The target is a bacterial ABM domain-containing protein: MAVCTIFDMPGVSQAQYEAVCRDLNHGKLLTSLSDWPGGGILSHTSGPTPTGWRVIDVWESEEDFRRFGEMLGPLMQKHGFPNIQPQVFPVHNLVNRGVGQTR

The starting antibody Fv, with its heavy chain (HC) and light chain (LC) each numbered sequentially, was: VH: QVQLVQSGGEVKKPGASVKVSCKASGYSFEFMAISWVRQAPGQGLEWMGWIVLKTGVANYEQKFQGRVTMTTDTSTGTAYMELRSLTSDDTAVYYCARWRWNIGSGNPFNLTDVWGQGTTVTVSS VL: DIQLTQSPDSLAVSLGERATINCKSSQSLLNKNNKKSFLAWYQQKPGQPPKLLIYWASTRYSGVPDRFSGSGSGTDFTLTISSLQAEDVAVYYCQQTKYVPYTFGGGTKVDIK

In silico complex, binder last:
């Protein structure tokens, strides 16, 4: 069952976010869904908020997200992220403007 | 059930290097972060650093920076810790352990729950 | 680095009696975001690796008997064994997990009197 995950991260900068991305992708930013180690990601959205940074992801399953989280946790700590638990909820409907992306 | 199995004990001379292996097995083992912790005889526990198996990204304790290298072989699910320029102060049991980050539940995060059996390294002239 | 000071260094407790172990941190371990203190407790029996008992200062890890409890916040923490059993003879360590390096306390040896 697909899930949506939300990280609302007060105090987190674009530079911190990108540092984690580079650690996940051999020094490169994440620009394609195939760049995520372990697979299972269907959608990724990130950007600044008034208080920090927000990431909204959709995953093929909660298990795919949990496996990714095992890698993500150490990297977030390395780069000074606050200790945040994401919101996780089941996907009822996912509508994207798909243009040749692998789901 | 995750299991960590470490390489056997070693005896080294001062100035040599040692490379300890830690083979992970079980569900989703390739996504683990592995911490390394050592314990000198009759002493407490000393954190050395961690490595993320899938990415090979490591974070070292400053005391060991420049003497330690942590690497991975993702095809075998094995983490390695190499300590160089050994002295008698490096005589210890070296443990690998799974670092946990759990999401959205009562599961623990930022802690070490599964431990290898330990590898004794003895440095003597 | 954060220093963790455990006390006492050792104690002897009769079977069925309470054992109390203290851990003091040189800096606050309180995370302002979730109001949890990042302190863990481990048990290590002779010849064995450590085992996790408590995280977030007071949350018992899965499978750990109810006689083990943790308390405290910020800088002062306590591990309590409410009724000591023979299998509890071990060395107990606290660990802070808020700031790298994730330092350990010096340990407290618990024996049967």

All structures and binding effects below came from calculation rather than experiment.

### Trial 1: HC Thr55Asn and Trp101Lys

HC Thr55 in CDR-H2 grazed target Asp23 and Leu24, while HC Trp101 in CDR-H3 rested on target Gly73. Predicted affinity decreased. Asn55 hydrogen-bonded to the target Asp23 backbone and Lys101 to target Asn83, but HC Tyr27, Ser28 and Lys54 lost contacts. The new polar bonds apparently did not offset those losses.

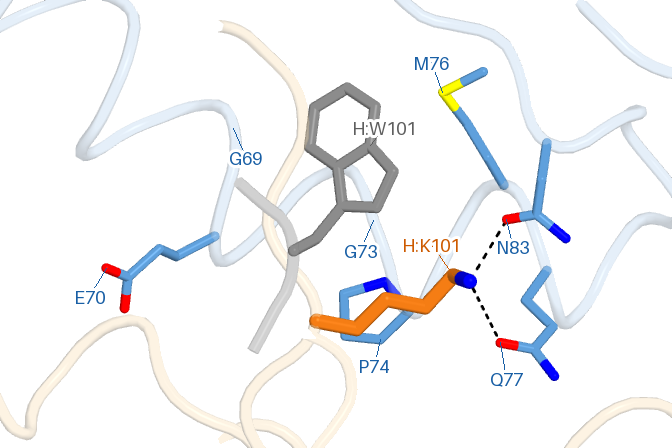
HC Trp101Lys near target Gly73, Gln77 and Asn83, with the old side chain gray, the new one orange and the target blue. These views use one predicted model apiece and draw its polar contacts as dashes; the text goes by what most predictions agree on, which may be fewer bonds.

### Trial 2: HC Ala33Asn and Trp101Tyr

HC Ala33 in CDR-H1 sat against target Pro74, next to the Gly73 covered by HC Trp101. Predicted binding was essentially unchanged. Asn33 traded its proline contact for a hydrogen bond to the target Glu70 backbone, and Tyr101 lay across target Gly73, Pro74 and Gln77. The smaller ring seemed an adequate substitute.

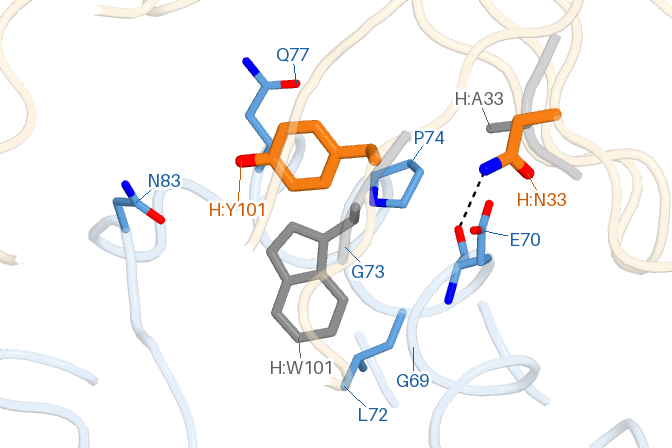
HC Trp101Tyr and Ala33Asn with target Glu70, Gly73, Pro74 and Gln77.

### Trial 3: HC Asn59Pro and LC Phe38Leu

HC Asn59 brushed target Lys78, and LC Phe38 in CDR-L1 leaned on target Asn83. The pair was disfavored by the calculation. Leu38 kept its contact, whereas Pro59 had no lasting one. Proline lacks a backbone NH and may have disturbed CDR-H2, though neither mutation was tested alone.

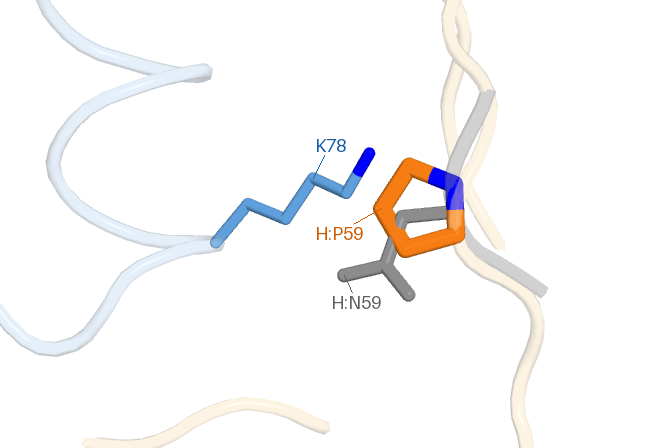
HC Asn59Pro and target Lys78.

### Trial 4: HC Ala58Ser and Ser105Thr

HC Ala58 and Ser105 made only glancing contact with target Lys78 and Arg66, respectively. These mutations were predicted to weaken binding. Ser58 gained a backbone hydrogen bond to target Lys78, Thr105 remained peripheral, and HC Ser28 left target Arg67. The contacts offered no clear explanation.

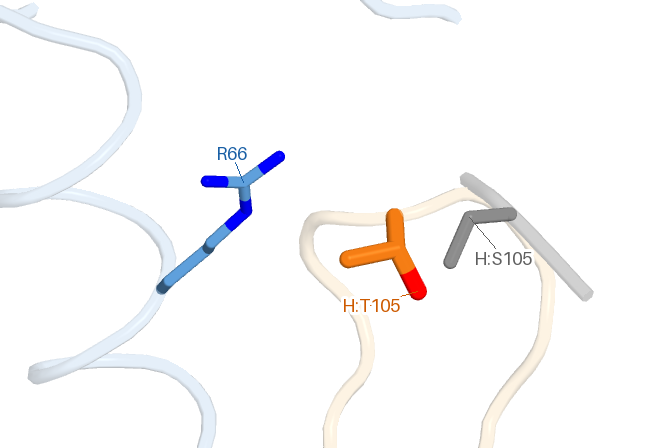
HC Ser105Thr and target Arg66.

### Trial 5: HC Phe109Gln and LC Phe38Asn

HC Phe109 had no stable target contact, while LC Phe38 touched target Asn83. Predicted affinity stayed about level. Gln109 just reached target Asn83 and Asn38 lost it, but LC Asn31 now packed there, possibly compensating for the missing ring.

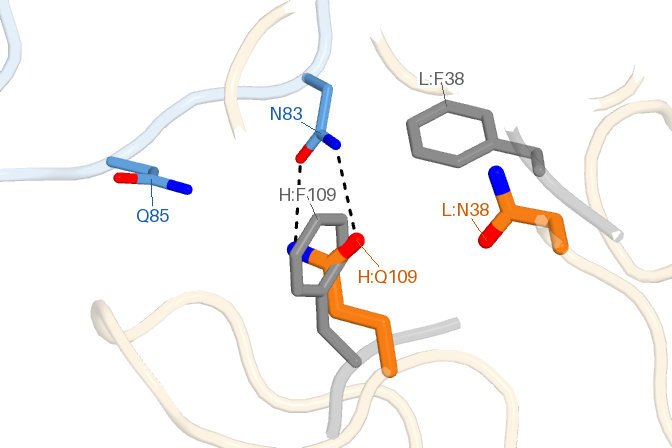
HC Phe109Gln and LC Phe38Asn with target Asn83 and Gln85.

### Trial 6: HC Ile103Trp and LC Asn33His

HC Ile103 lay against target Phe65 and Gly69, and LC Asn33 skimmed target Asn83. The calculation showed no real preference, so neither mutation was kept. Trp103 additionally reached target Phe7, Leu72, Gly73, Met76 and Pro86, and His33 met target Ile84. The indole fitted this hydrophobic patch, and the contacts did not reveal why no gain followed.

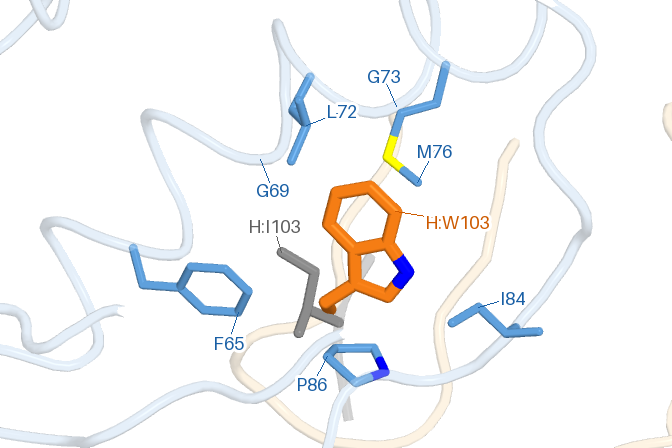
HC Ile103Trp among target Phe65, Leu72, Met76 and Pro86.

### Trial 7: HC Ala33Gln and Ser105Ala

HC Ala33 packed against target Pro74, and HC Ser105 lightly touched target Arg66. The variant performed about equally in silico. Gln33 bonded to the target Glu70 backbone and Ala105 lost contact, as did HC Tyr27 and Ser28. As with Asn33, a polar bond seemed merely to replace nonpolar packing.

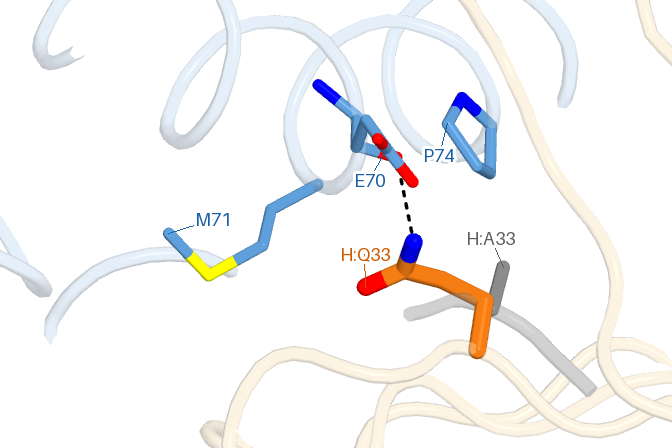
HC Ala33Gln beside target Glu70, Met71 and Pro74.

### Trial 8: HC Phe31Tyr and Asn59Asp

HC Phe31 nestled against target Gly38, Arg67 and Met71, while HC Asn59 grazed target Lys78. The combination was predicted to impair binding. Tyr31 kept its neighbors and added a hydrogen bond to the target Gly38 backbone, and Asp59 packed against target Lys78. The cost of stripping water from the new polar groups may have outweighed these gains.

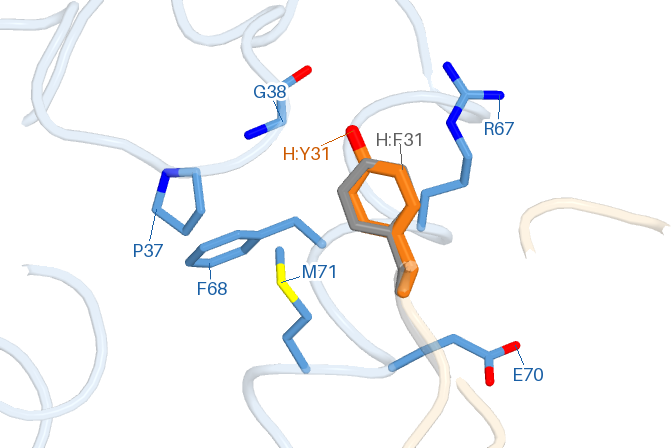
HC Phe31Tyr with target Gly38, Arg67 and Met71.

### Trial 9: HC Thr55Pro and Phe109Gly

HC Thr55 sat at the edge of target Asp23 and Leu24, and HC Phe109 made no persistent target contact. Predicted affinity decreased sharply. No reliable bound structure emerged, so new contacts could not be assigned. Proline might have distorted CDR-H2, or glycine might have removed internal support from CDR-H3.

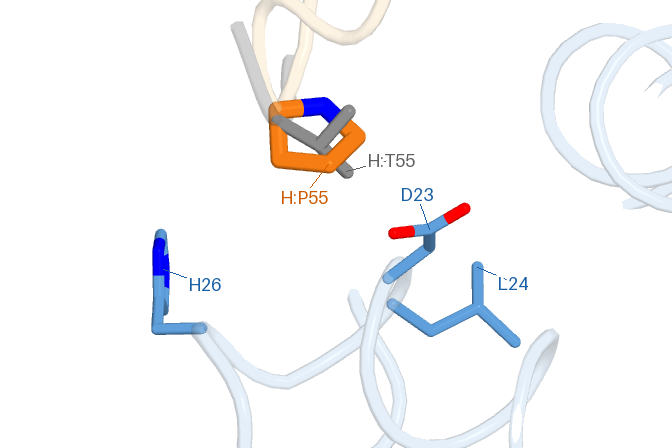
HC Thr55Pro with target Asp23, Leu24 and His26.

### Trial 10: LC Asn34Thr and Ser37Asn

Neither LC Asn34 nor LC Ser37, both in CDR-L1, consistently touched the target. The variant outperformed the starting design in silico and became the best design so far. Thr34 only brushed target Asn83, and Asn37 stayed clear. Direct contacts did not explain the gain, which may have reflected a better loop shape.

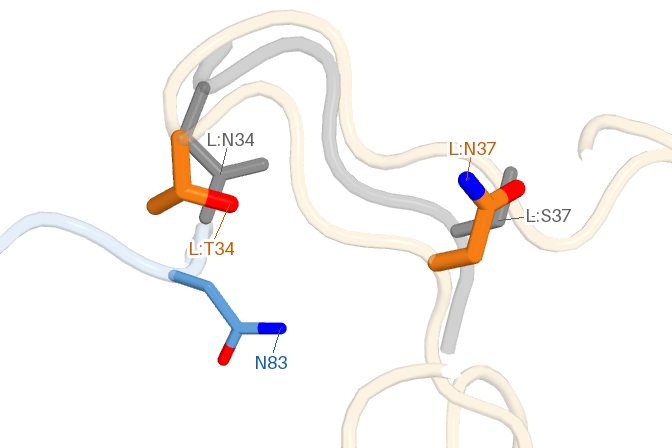
LC Asn34Thr and Ser37Asn with target Asn83.

### Trial 11: HC Thr55Ile and Trp101Val

In the updated design, HC Thr55 still skimmed target Asp23 and Leu24, and HC Trp101 touched target Gly73, Gln77 and Asn83. Predicted affinity increased, and both mutations were carried forward. Ile55 packed against target Pro37 and Leu75, while Val101 covered target Gly73 and Pro74. Nonpolar side chains plausibly suited these nonpolar surfaces better than the Asn55 and Lys101 of trial 1, although individual contributions were unresolved.

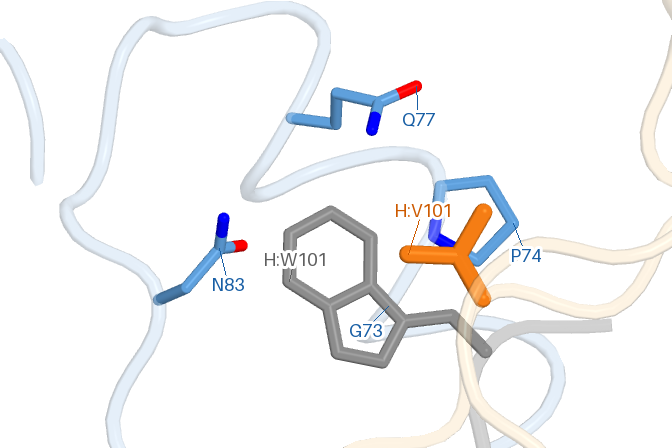
HC Trp101Val with target Gly73, Pro74, Gln77 and Asn83.

### Trial 12: HC Lys54Gln and Asn59Glu

HC Lys54 lay along target Pro37 and Met71, and HC Asn59 now packed against target Lys78. This pair underperformed the best design so far in silico. Gln54 retained only the methionine contact, and Glu59 touched target Lys78 without forming a salt bridge. Lysine's longer aliphatic stem may have been needed to reach the proline.

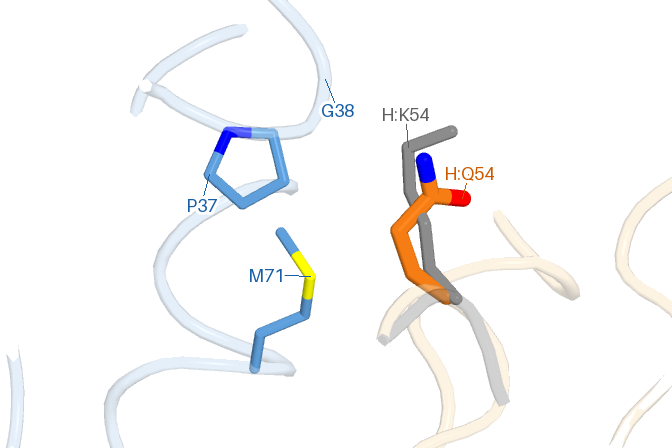
HC Lys54Gln near target Pro37, Gly38 and Met71.

### Trial 13: HC Phe31Ile and Asn59Trp

HC Phe31 bridged target Gly38, Arg67 and Met71, while HC Asn59 rested on target Lys78. The calculation strongly disfavored the mutations. Trp59 still touched the lysine, but Ile31 disengaged, and HC Tyr27 and Ser28 lost target Glu63 and Arg67. The ring at position 31 probably anchored CDR-H1, though Trp59 could have shared the blame.

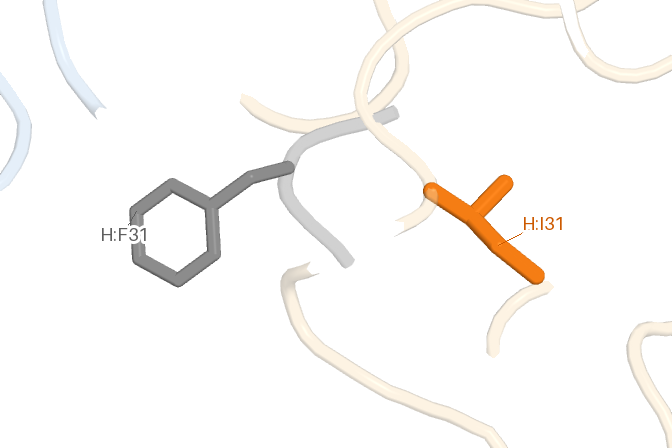
HC Phe31Ile, with the old binder overlaid on the new pose and no target residue close enough to draw.

### Trial 14: HC Ser105Lys and Asn107Thr

HC Ser105 and Asn107 in CDR-H3 had no stable target partners. Predicted binding held roughly steady. Lys105 reached target Val88 and Thr107 touched nothing consistently, suggesting that this rim tolerated change without rewarding it.

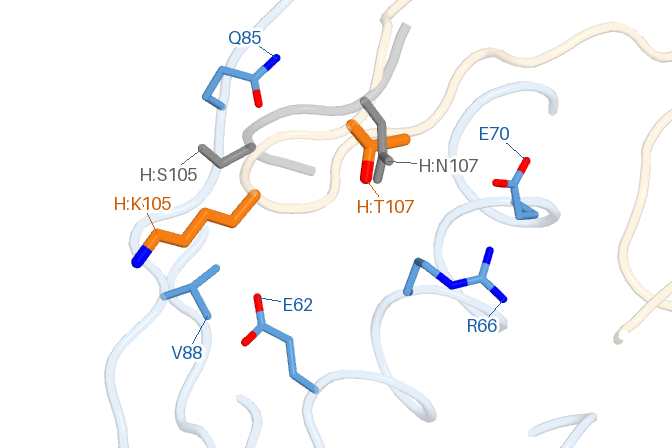
HC Ser105Lys and Asn107Thr near target Glu62, Arg66, Gln85 and Val88.

### Trial 15: HC Val101Gly and Ser105Met

HC Val101 covered target Gly73 and Pro74, while HC Ser105 remained unengaged. There was little change in predicted affinity. Gly101 kept only faint contacts, but Met105 spread over target Glu62, Phe65, Arg66 and Val88. Packing gained at one position may have balanced packing lost at the other.

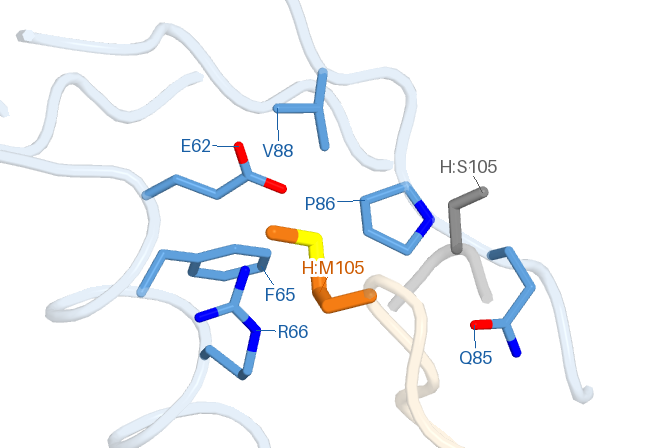
HC Ser105Met with target Glu62, Phe65, Arg66 and Val88.

### Trial 16: HC Ile103Trp and Asn107Gly

HC Ile103 now touched target Phe7, Leu72 and Gly73, and HC Asn107 had no regular partner. The pair was predicted to strengthen binding and was kept. Trp103 added target Met76 and Pro86 and hydrogen-bonded to the target Ile84 backbone. Gly107 grazed target Gln85, while HC Asn102 and Pro108 gained contacts. Since Trp103 had brought no gain in trial 6, its value probably depended on context, perhaps on glycine letting the loop settle.

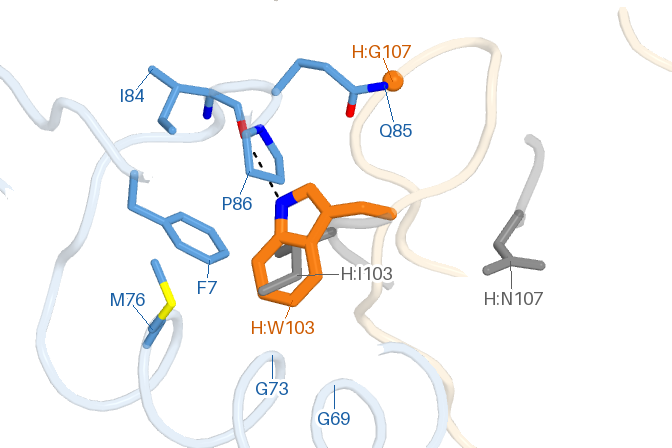
HC Ile103Trp and Asn107Gly with target Phe7, Met76, Ile84, Gln85 and Pro86.

### Trial 17: HC Trp99Tyr and Asn102Glu

HC Trp99 packed against target Pro74 and Gln77. HC Asn102 touched target Gly69 and hydrogen-bonded to target Glu70 and the Arg66 backbone. Predicted affinity decreased. Tyr99 kept only the proline contact, Glu102 disengaged, and the salt bridge from HC Arg100 to target Glu70 disappeared. Glutamate cannot donate asparagine's hydrogen bonds and was probably repelled by target Glu70.

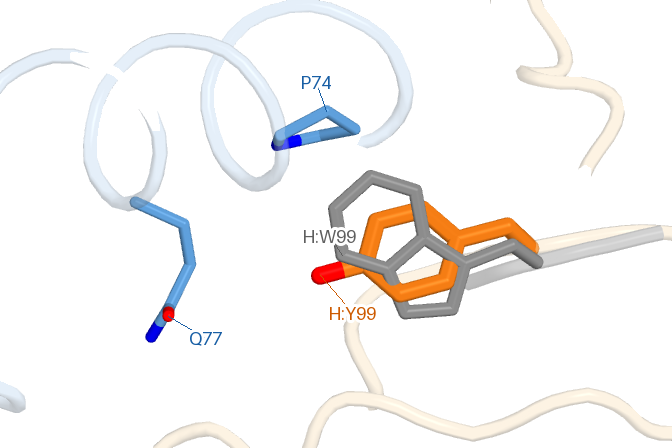
HC Trp99Tyr with target Pro74 and Gln77.

### The final design and what the target wants

The best design overall came from trial 16, with a confidently modelled interface and a large increase in predicted affinity over the start. It carried LC Asn34Thr and Ser37Asn, plus HC Thr55Ile, Trp101Val, Ile103Trp and Asn107Gly: VH: QVQLVQSGGEVKKPGASVKVSCKASGYSFEFMAISWVRQAPGQGLEWMGWIVLKIGVANYEQKFQGRVTMTTDTSTGTAYMELRSLTSDDTAVYYCARWRVNWGSGGPFNLTDVWGQGTTVTVSS VL: DIQLTQSPDSLAVSLGERATINCKSSQSLLNKNTKKNFLAWYQQKPGQPPKLLIYWASTRYSGVPDRFSGSGSGTDFTLTISSLQAEDVAVYYCQQTKYVPYTFGGGTKVDIK

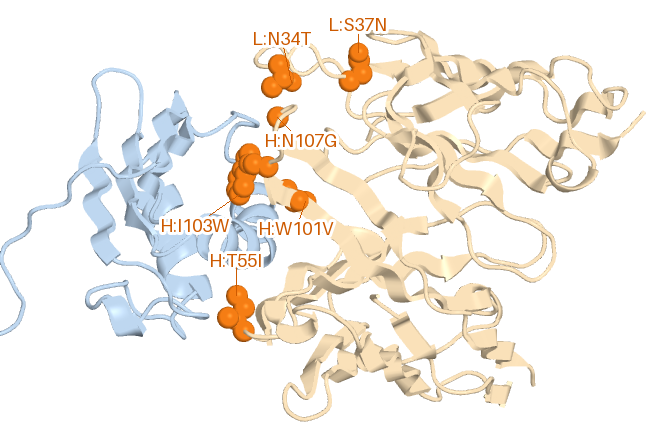
The final complex, with the target pale blue, the binder pale orange and the mutated side chains as orange spheres.

The predictions favored nonpolar coverage of the target's helical surface around Met71 to Leu75. That meant an aromatic ring at HC Phe31, a long side chain at HC Lys54, and aliphatic ones at HC Ile55 and Val101, with HC Trp50 and Trp99 against target Pro74. Bulky HC Trp103 filled the patch around target Phe7, Leu72, Met76 and Pro86, and was favored when accompanied by flexible HC Gly107.

Polar anchors completed the modelled interface. Target Glu70 took a positive charge from HC Arg100 and a neutral hydrogen-bond donor from HC Asn102. HC Tyr27 bonded to target Glu63, LC Tyr102 to target Gln77, and LC Asn31 and Asn33 to the target Asn83 backbone.

The calculations argued against an acid at HC 102, losing the ring at HC 31, proline at HC 55 or 59, and replacing HC Asn59 generally, although each was tested only alongside another mutation. Extra hydrogen bonds at HC 31, 33, 55 or 58, and longer side chains at HC 105, came with no predicted gain.